The target is a pyridoxamine 5'-phosphate oxidase family protein from Aeromicrobium.

Target sequence: MSQTGPTVLDHDEALALLGAGVVGRIAFVDHDGTLQLVPVNYRELDGDVFWLTAAGGILARSADADQVAFQVDHHDDTFQSGWSILLRGRAEVVHDEGLAATLADRGLRPWAPGERTTLVRLRAAAMTGRRVRLAPA

Starting minibinder sequence: GKKVTFKELIKALKEWFDLSSPESSKALVMKFQFLAKYRDASPEERQKLLDEVYEKAKKAIEEEKKKNAQ

The predicted pose of the binder on its target:
């Protein structure tokens, strides 16, 4: 018997799982044509994904890219299942101090005290989520 | 009342998952939402969360059993 294929998560399920994660990856084409794939500590708020970066660093340049992809996934041994969320959209630098404070309360804070960081938002234009039961056949 | 343990909760969520149709992701989603809240919660908040999610899982198990006994 073949393995059951991935189940497409409905929107609310995908959003809930996105909101439960804290580490994902972003991908974008850098200004010199390099394909970047970078792990990020992130938080979700209202369907958008946020991360902190050093000003002028590789993750800050994601705000200049035409498109950014973000991915997070998890495997659960108890349920013998995995899930994956993929977002596509555009990134932008956020200057809203109130939003930054909200995200800090959710645990998105600079690594070192006094470290200067820039808040970046991925405005998701598309989200897909999948779940796979990996139980023995 | 007795206090629900973490192990008891995970076991209930697993039972719900196993009783559910293969297409259902509801128990999985509830587990990950629980784990995210539990990670950052105080000891008092953790116990409340355990008790609350356990009751939801038990209700869901009973509903699945009714469906399966049809």
């Amino acid at each position: 018997m073949s393995q059951t294929g991935p189940t497409v998560l409905d929107h609310d399920e995908a959003l809930a799982l996105l909101g439960a994660g804290v580490v994902g990856r972003i991908a974008f084409v850098d200004h010199d044509g390099t394909l970047q794939l970078v792990p990020v500590n992130y938080r979700e708020l209202d369907g958008d994904v946020f991360w902190l970066t050093a000003a002028g660093g590789i993750l800050a340049r994601s705000a200049d890219a035409d498109q950014v992809a973000f991915q997070v996934d998890h495997h659960d041994d108890t349920f013998q299942s995995g899930w994956s969320i993929l977002l596509r959209g555009r990134a932008e630098v956020v200057h809203d101090e109130g939003l930054a404070a909200t995200l800090a309360d959710r645990g998105l804070r600079p690594w070192a005290p006094g470290e200067r960081t820039t808040l970046v938002r991925l405005r998701a234009a598309a989200m897909t989520g999948r779940r796979v039961r990996l139980a023995p056949a | 009342g007795k206090k629900v343990t973490f192990k008891e909760l995970i076991k209930a969520l697993k039972e719900w998952f196993d009783l559910s149709s293969p297409e259902s992701s509801k128990a999985l989603v509830m587990k990950f939402q629980f784990l995210a809240k539990y990670r950052d919660a105080s000891p008092e908040e953790r116990q409340k969360l355990l008790d609350e999610v356990y009751e939801k899982a038990k209700k869901a198990i009973e509903e699945e059993k009714k469906k399966n006994a049809q």

All structures and outcomes here are computed predictions, and none has been confirmed by experiment.

In the first round, once A36F is made, the predicted interaction with the target is undermined. Binder A36, on the second helix, rests against target A20, whereas the mutant cannot be placed on the target with confidence. A phenyl ring may be too large for a spot where two alanines meet. The starting design remains the current lead.

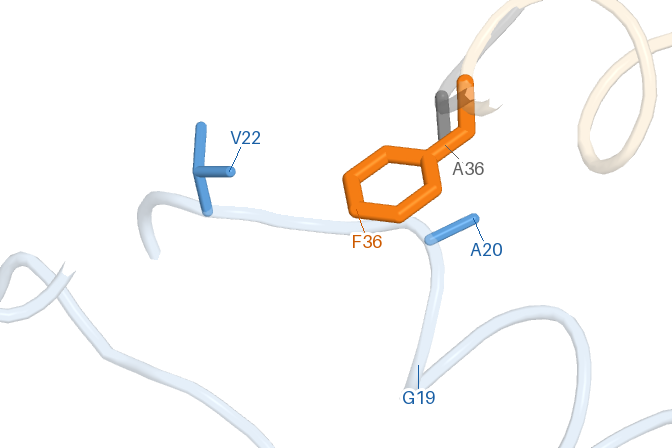
A36F is shown near target G19, A20 and V22, with the old side chain in gray, the new one in orange and target residues in blue. Here and below, any dashes link polar atoms that lie close in one sampled model; a bond that most other predictions lack is treated as absent in the text.

Relative to the current lead, L28I leaves the predicted association about the same. Either side chain, projecting from the second helix, lies against target F79 and R131. The two isomers offer similar nonpolar bulk, which seems to be what counts. The lead keeps its leucine.

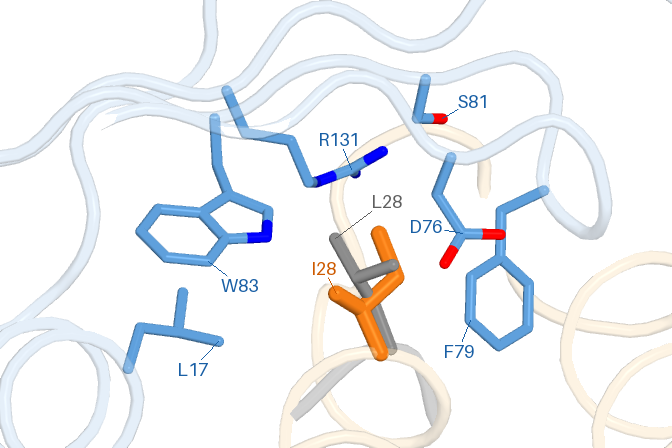
L28I is shown among target L17, D76, F79, S81, W83 and R131.

Adding F17S and S24A together should make binding weaker. In the lead, F17 on the first helix presses against target F79 and R133, while S24, in the loop between the helices, makes a backbone hydrogen bond to target R131. The double mutant has no reliable modelled position, and the loss cannot be assigned to either mutation. Both are dropped.

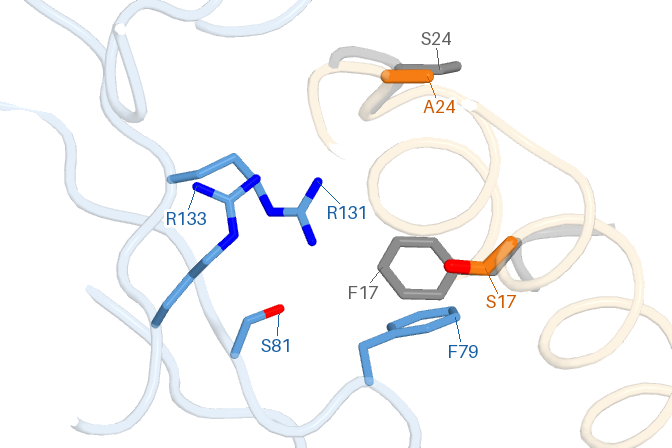
F17S and S24A are shown with target F79, S81, R131 and R133.

For L28F, the prediction is worse binding. The leucine's fit against target F79 and R131 gives way to an uncertain arrangement of the two proteins. Since isoleucine is tolerated, the likely difficulty is the size and rigidity of the ring. Leucine stays.

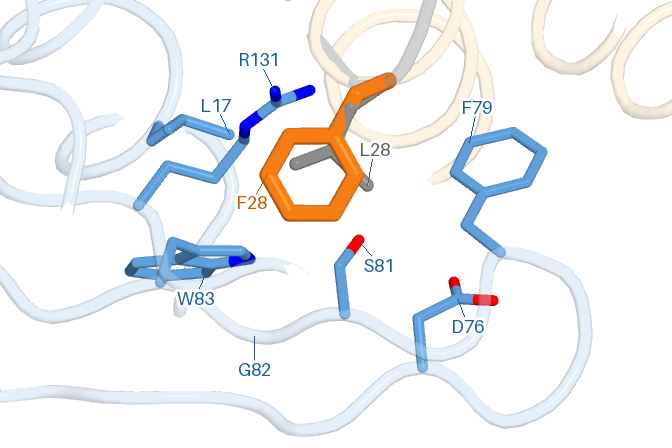
L28F is shown with target L17, D76, F79, W83, R131 and their neighbors.

With K14R and S25T installed, the design is expected to be a far inferior binder. K14, on the first helix, lies along target T78 and F79, and S25, at the start of the second, hydrogen-bonds to target R131. Both mutations preserve charge and polarity but change shape. No dependable complex emerges to show which matters more, and neither is kept.

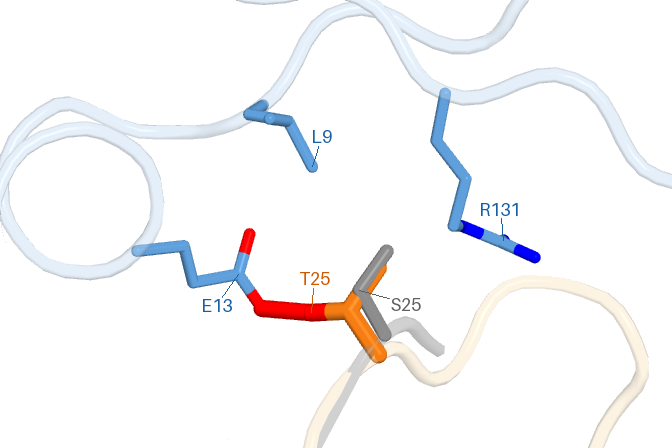
S25T is shown beside target L9, E13 and R131.

Applied to the same lead, R39V is predicted to be strongly detrimental. Binder R39, on the second helix, only grazes target A20 and V22, and the valine variant cannot be confidently positioned. Such light contact does not explain so large a loss, although valine's poor fit to helices could contribute. Arginine is retained.

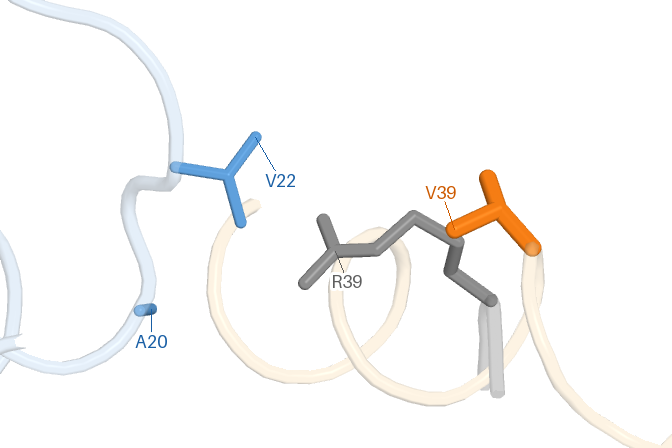
R39V is shown near target A20 and V22.

Once A27M and L28F are made, the predicted interaction is severely undermined. Binder A27 sits at the fringe of target F79, next to the more closely packed L28, and the mutant's placement is again uncertain. The result is poorer than with L28F alone, suggesting that methionine adds a burden of its own. The pair is discarded.

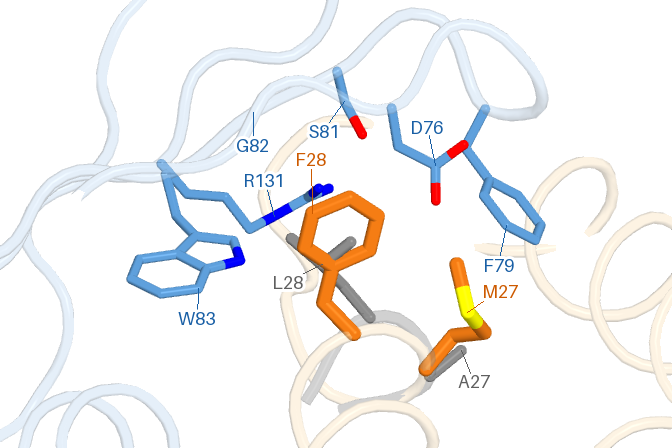
A27M and L28F are shown with target D76, F79, W83, R131 and nearby residues.

Relative to the current lead, F32Y strengthens the predicted association. F32, in the middle of the second helix, nestles among target L17, H74, D76 and W83. Tyrosine keeps the contacts with L17, D76 and W83, exchanges H74 for A20, and hydrogen-bonds to D76. The gain plausibly comes from preserving the ring while giving the acidic edge of this site a hydroxyl partner. This variant becomes the current lead.

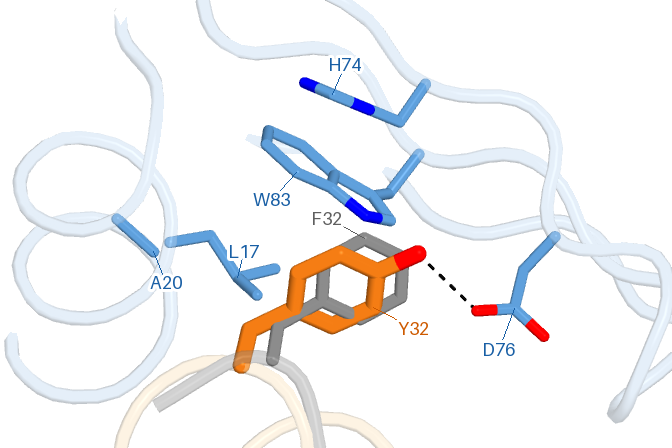
F32Y is shown among target L17, A20, H74, D76 and W83.

Adding E23K should make little difference to binding. This loop residue hydrogen-bonds to target R131 through its backbone both before and after the mutation, which may be why even a charge reversal passes unnoticed. The lead keeps E23.

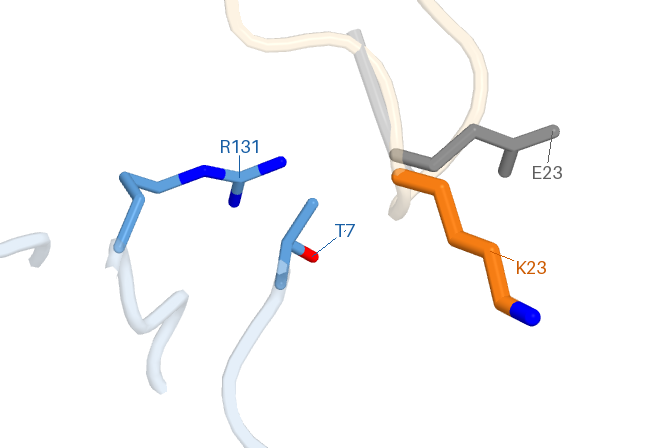
E23K is shown near target T7 and R131.

For F17D together with Q33K, the prediction is better binding. Binder D17 still touches target F79, and it replaces the phenylalanine's contacts at R133 with salt bridges to both R131 and R133. On the second helix, K33 lies against target A16 as the glutamine did. Elsewhere, binder P22 loses a backbone hydrogen bond to R131, and binder L28 and V29 lose contact with target W83 and L17, respectively. A carboxylate facing two arginines is an appealing explanation, but neither mutation is tested alone. Both enter the current lead.

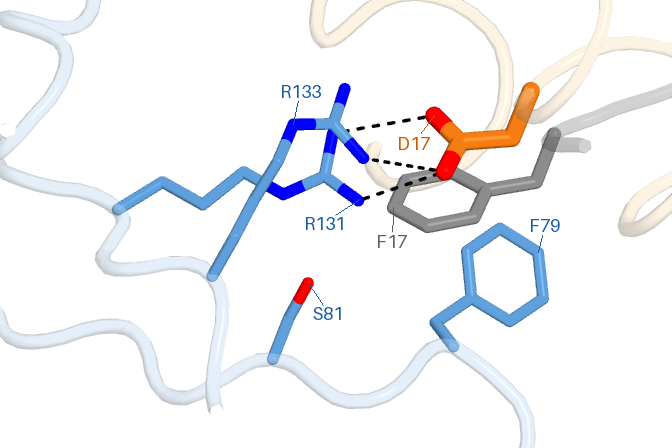
F17D is shown with target F79, S81, R131 and R133.

With A27L installed, the design is expected to be a far inferior binder. Leucine brushes target F79 no more than alanine does, but the surrounding contacts shift. Binder D17 and S25 lose their bonds to target R131, and binder L28 moves from F79 to W83. New contacts from binder L13 to F79 and binder P22 to R131 apparently fail to compensate. As with methionine, extra bulk at position 27 seems to disturb how the binder sits, so alanine stays.

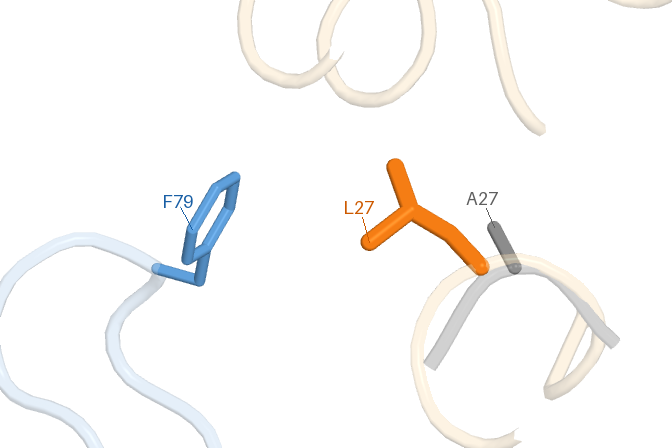
A27L is shown beside target F79.

Applied on its own to the current lead, K14R is predicted to be detrimental. Lysine lies snugly along target T78 and F79, whereas arginine only skims these and Q80. Binder I10, L13 and L28 pick up contacts, yet the balance is unfavorable. The lysine's nonpolar stem may matter more here than the charge the two residues share, and it is retained.

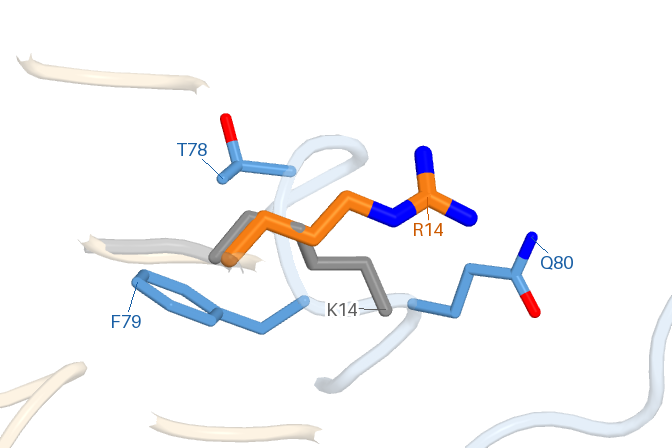
K14R is shown with target T78, F79 and Q80.

Once L13H and S24D are made, the predicted interaction is greatly undermined. Binder L13, on the first helix, lightly touches target F79, while histidine makes no lasting contact. Position 24 keeps its backbone hydrogen bond to target R131. These small differences do not account for the size of the loss or reveal which mutation causes it. Neither goes forward.

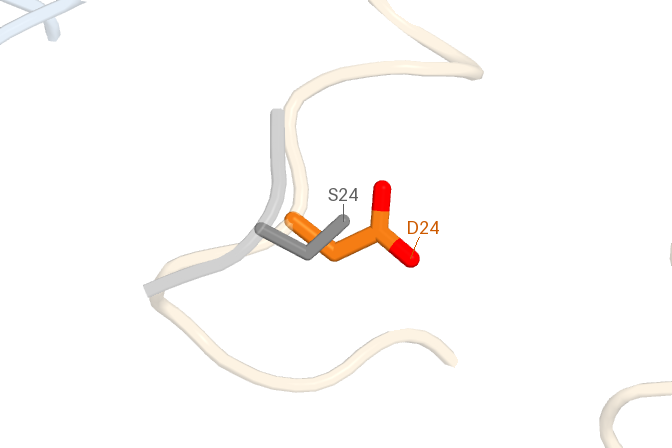
S24D is shown alone, with no target residue close enough to be drawn.

Relative to the current lead, V29A strengthens the predicted association. Alanine still touches target E13, and one turn back along the helix, binder S25 and K26 gain backbone hydrogen bonds to that glutamate, with S25 also packing against it. The smaller side chain probably lets the start of the helix settle against E13, whose carboxylate suits the free amide groups at a helix's amino end. The gain comes despite the loss of binder D17's salt bridge to R133 and binder S24's backbone bond to R131. V29A joins the current lead.

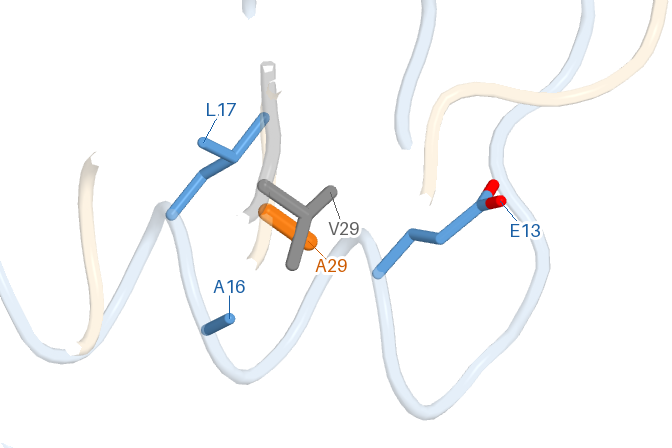
V29A is shown with target E13, A16 and L17.

Adding A36F to this lead should make binding weaker, as it did for the starting design. Alanine sits firmly against target A20, while the ring makes only glancing contact with G19 and A20. This flat stretch of target helix appears to offer no room for it, and alanine is kept.

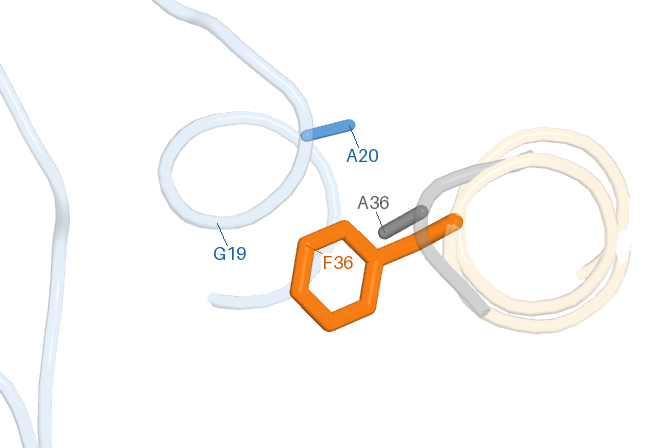
A36F is shown beside target G19 and A20.

For K33R, the prediction is essentially no difference. Arginine preserves the lysine's contact with target A16 and adds a hydrogen bond to the backbone of target D12. An exposed bond of this kind competes with water and may be worth little. The lead keeps K33.

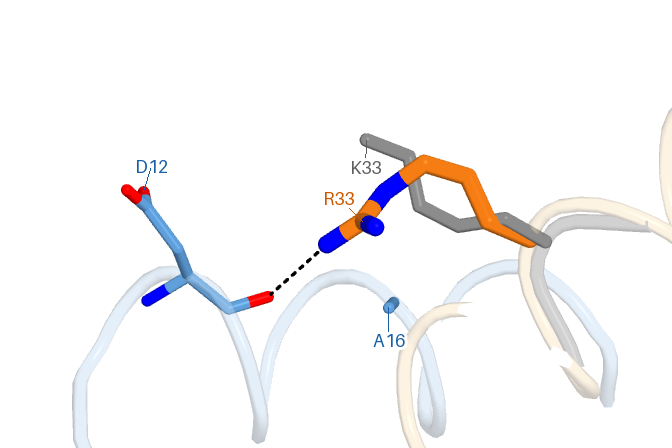
K33R is shown with target D12 and A16.

The best design overall carries F17D, V29A, F32Y and Q33K. It is predicted to bind far better than the starting design, and its interface is modelled with confidence.

Final sequence: GKKVTFKELIKALKEWDDLSSPESSKALAMKYKFLAKYRDASPEERQKLLDEVYEKAKKAIEEEKKKNAQ

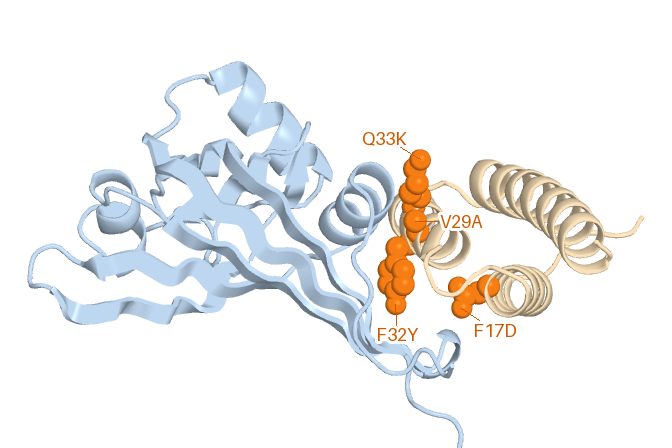
The final complex is shown with the target in pale blue, the binder in pale orange and the side chains that differ from the start as orange spheres.

For this target, the predictions favor tyrosine at binder position 32, with its ring among target L17, A20, H74 and W83 and its hydroxyl bonded to D76, which also pairs with binder K31. Target F79 is best surrounded by binder K14, D17, K31 and a medium-sized aliphatic residue, leucine or isoleucine, at 28. Target R131 takes a hydrogen bond from binder S25 and a salt bridge from binder D17, though the aspartate is favored only in combination with K33. The binder's loop meets target R133 through its backbone, and alanine at binder 29 appears to let the second helix engage target E13.

The predictions leave some freedom in the binder, with glutamate or lysine at 23 and lysine or arginine at 33. They disfavor enlarging the alanines at 27 and 36, placing phenylalanine at 28, exchanging K14 for arginine and replacing R39 with valine, even though R39 lies near the like-charged target R43. On the whole, they favor compact side chains where the two proteins approach closely and well-placed polar partners for the target's charges.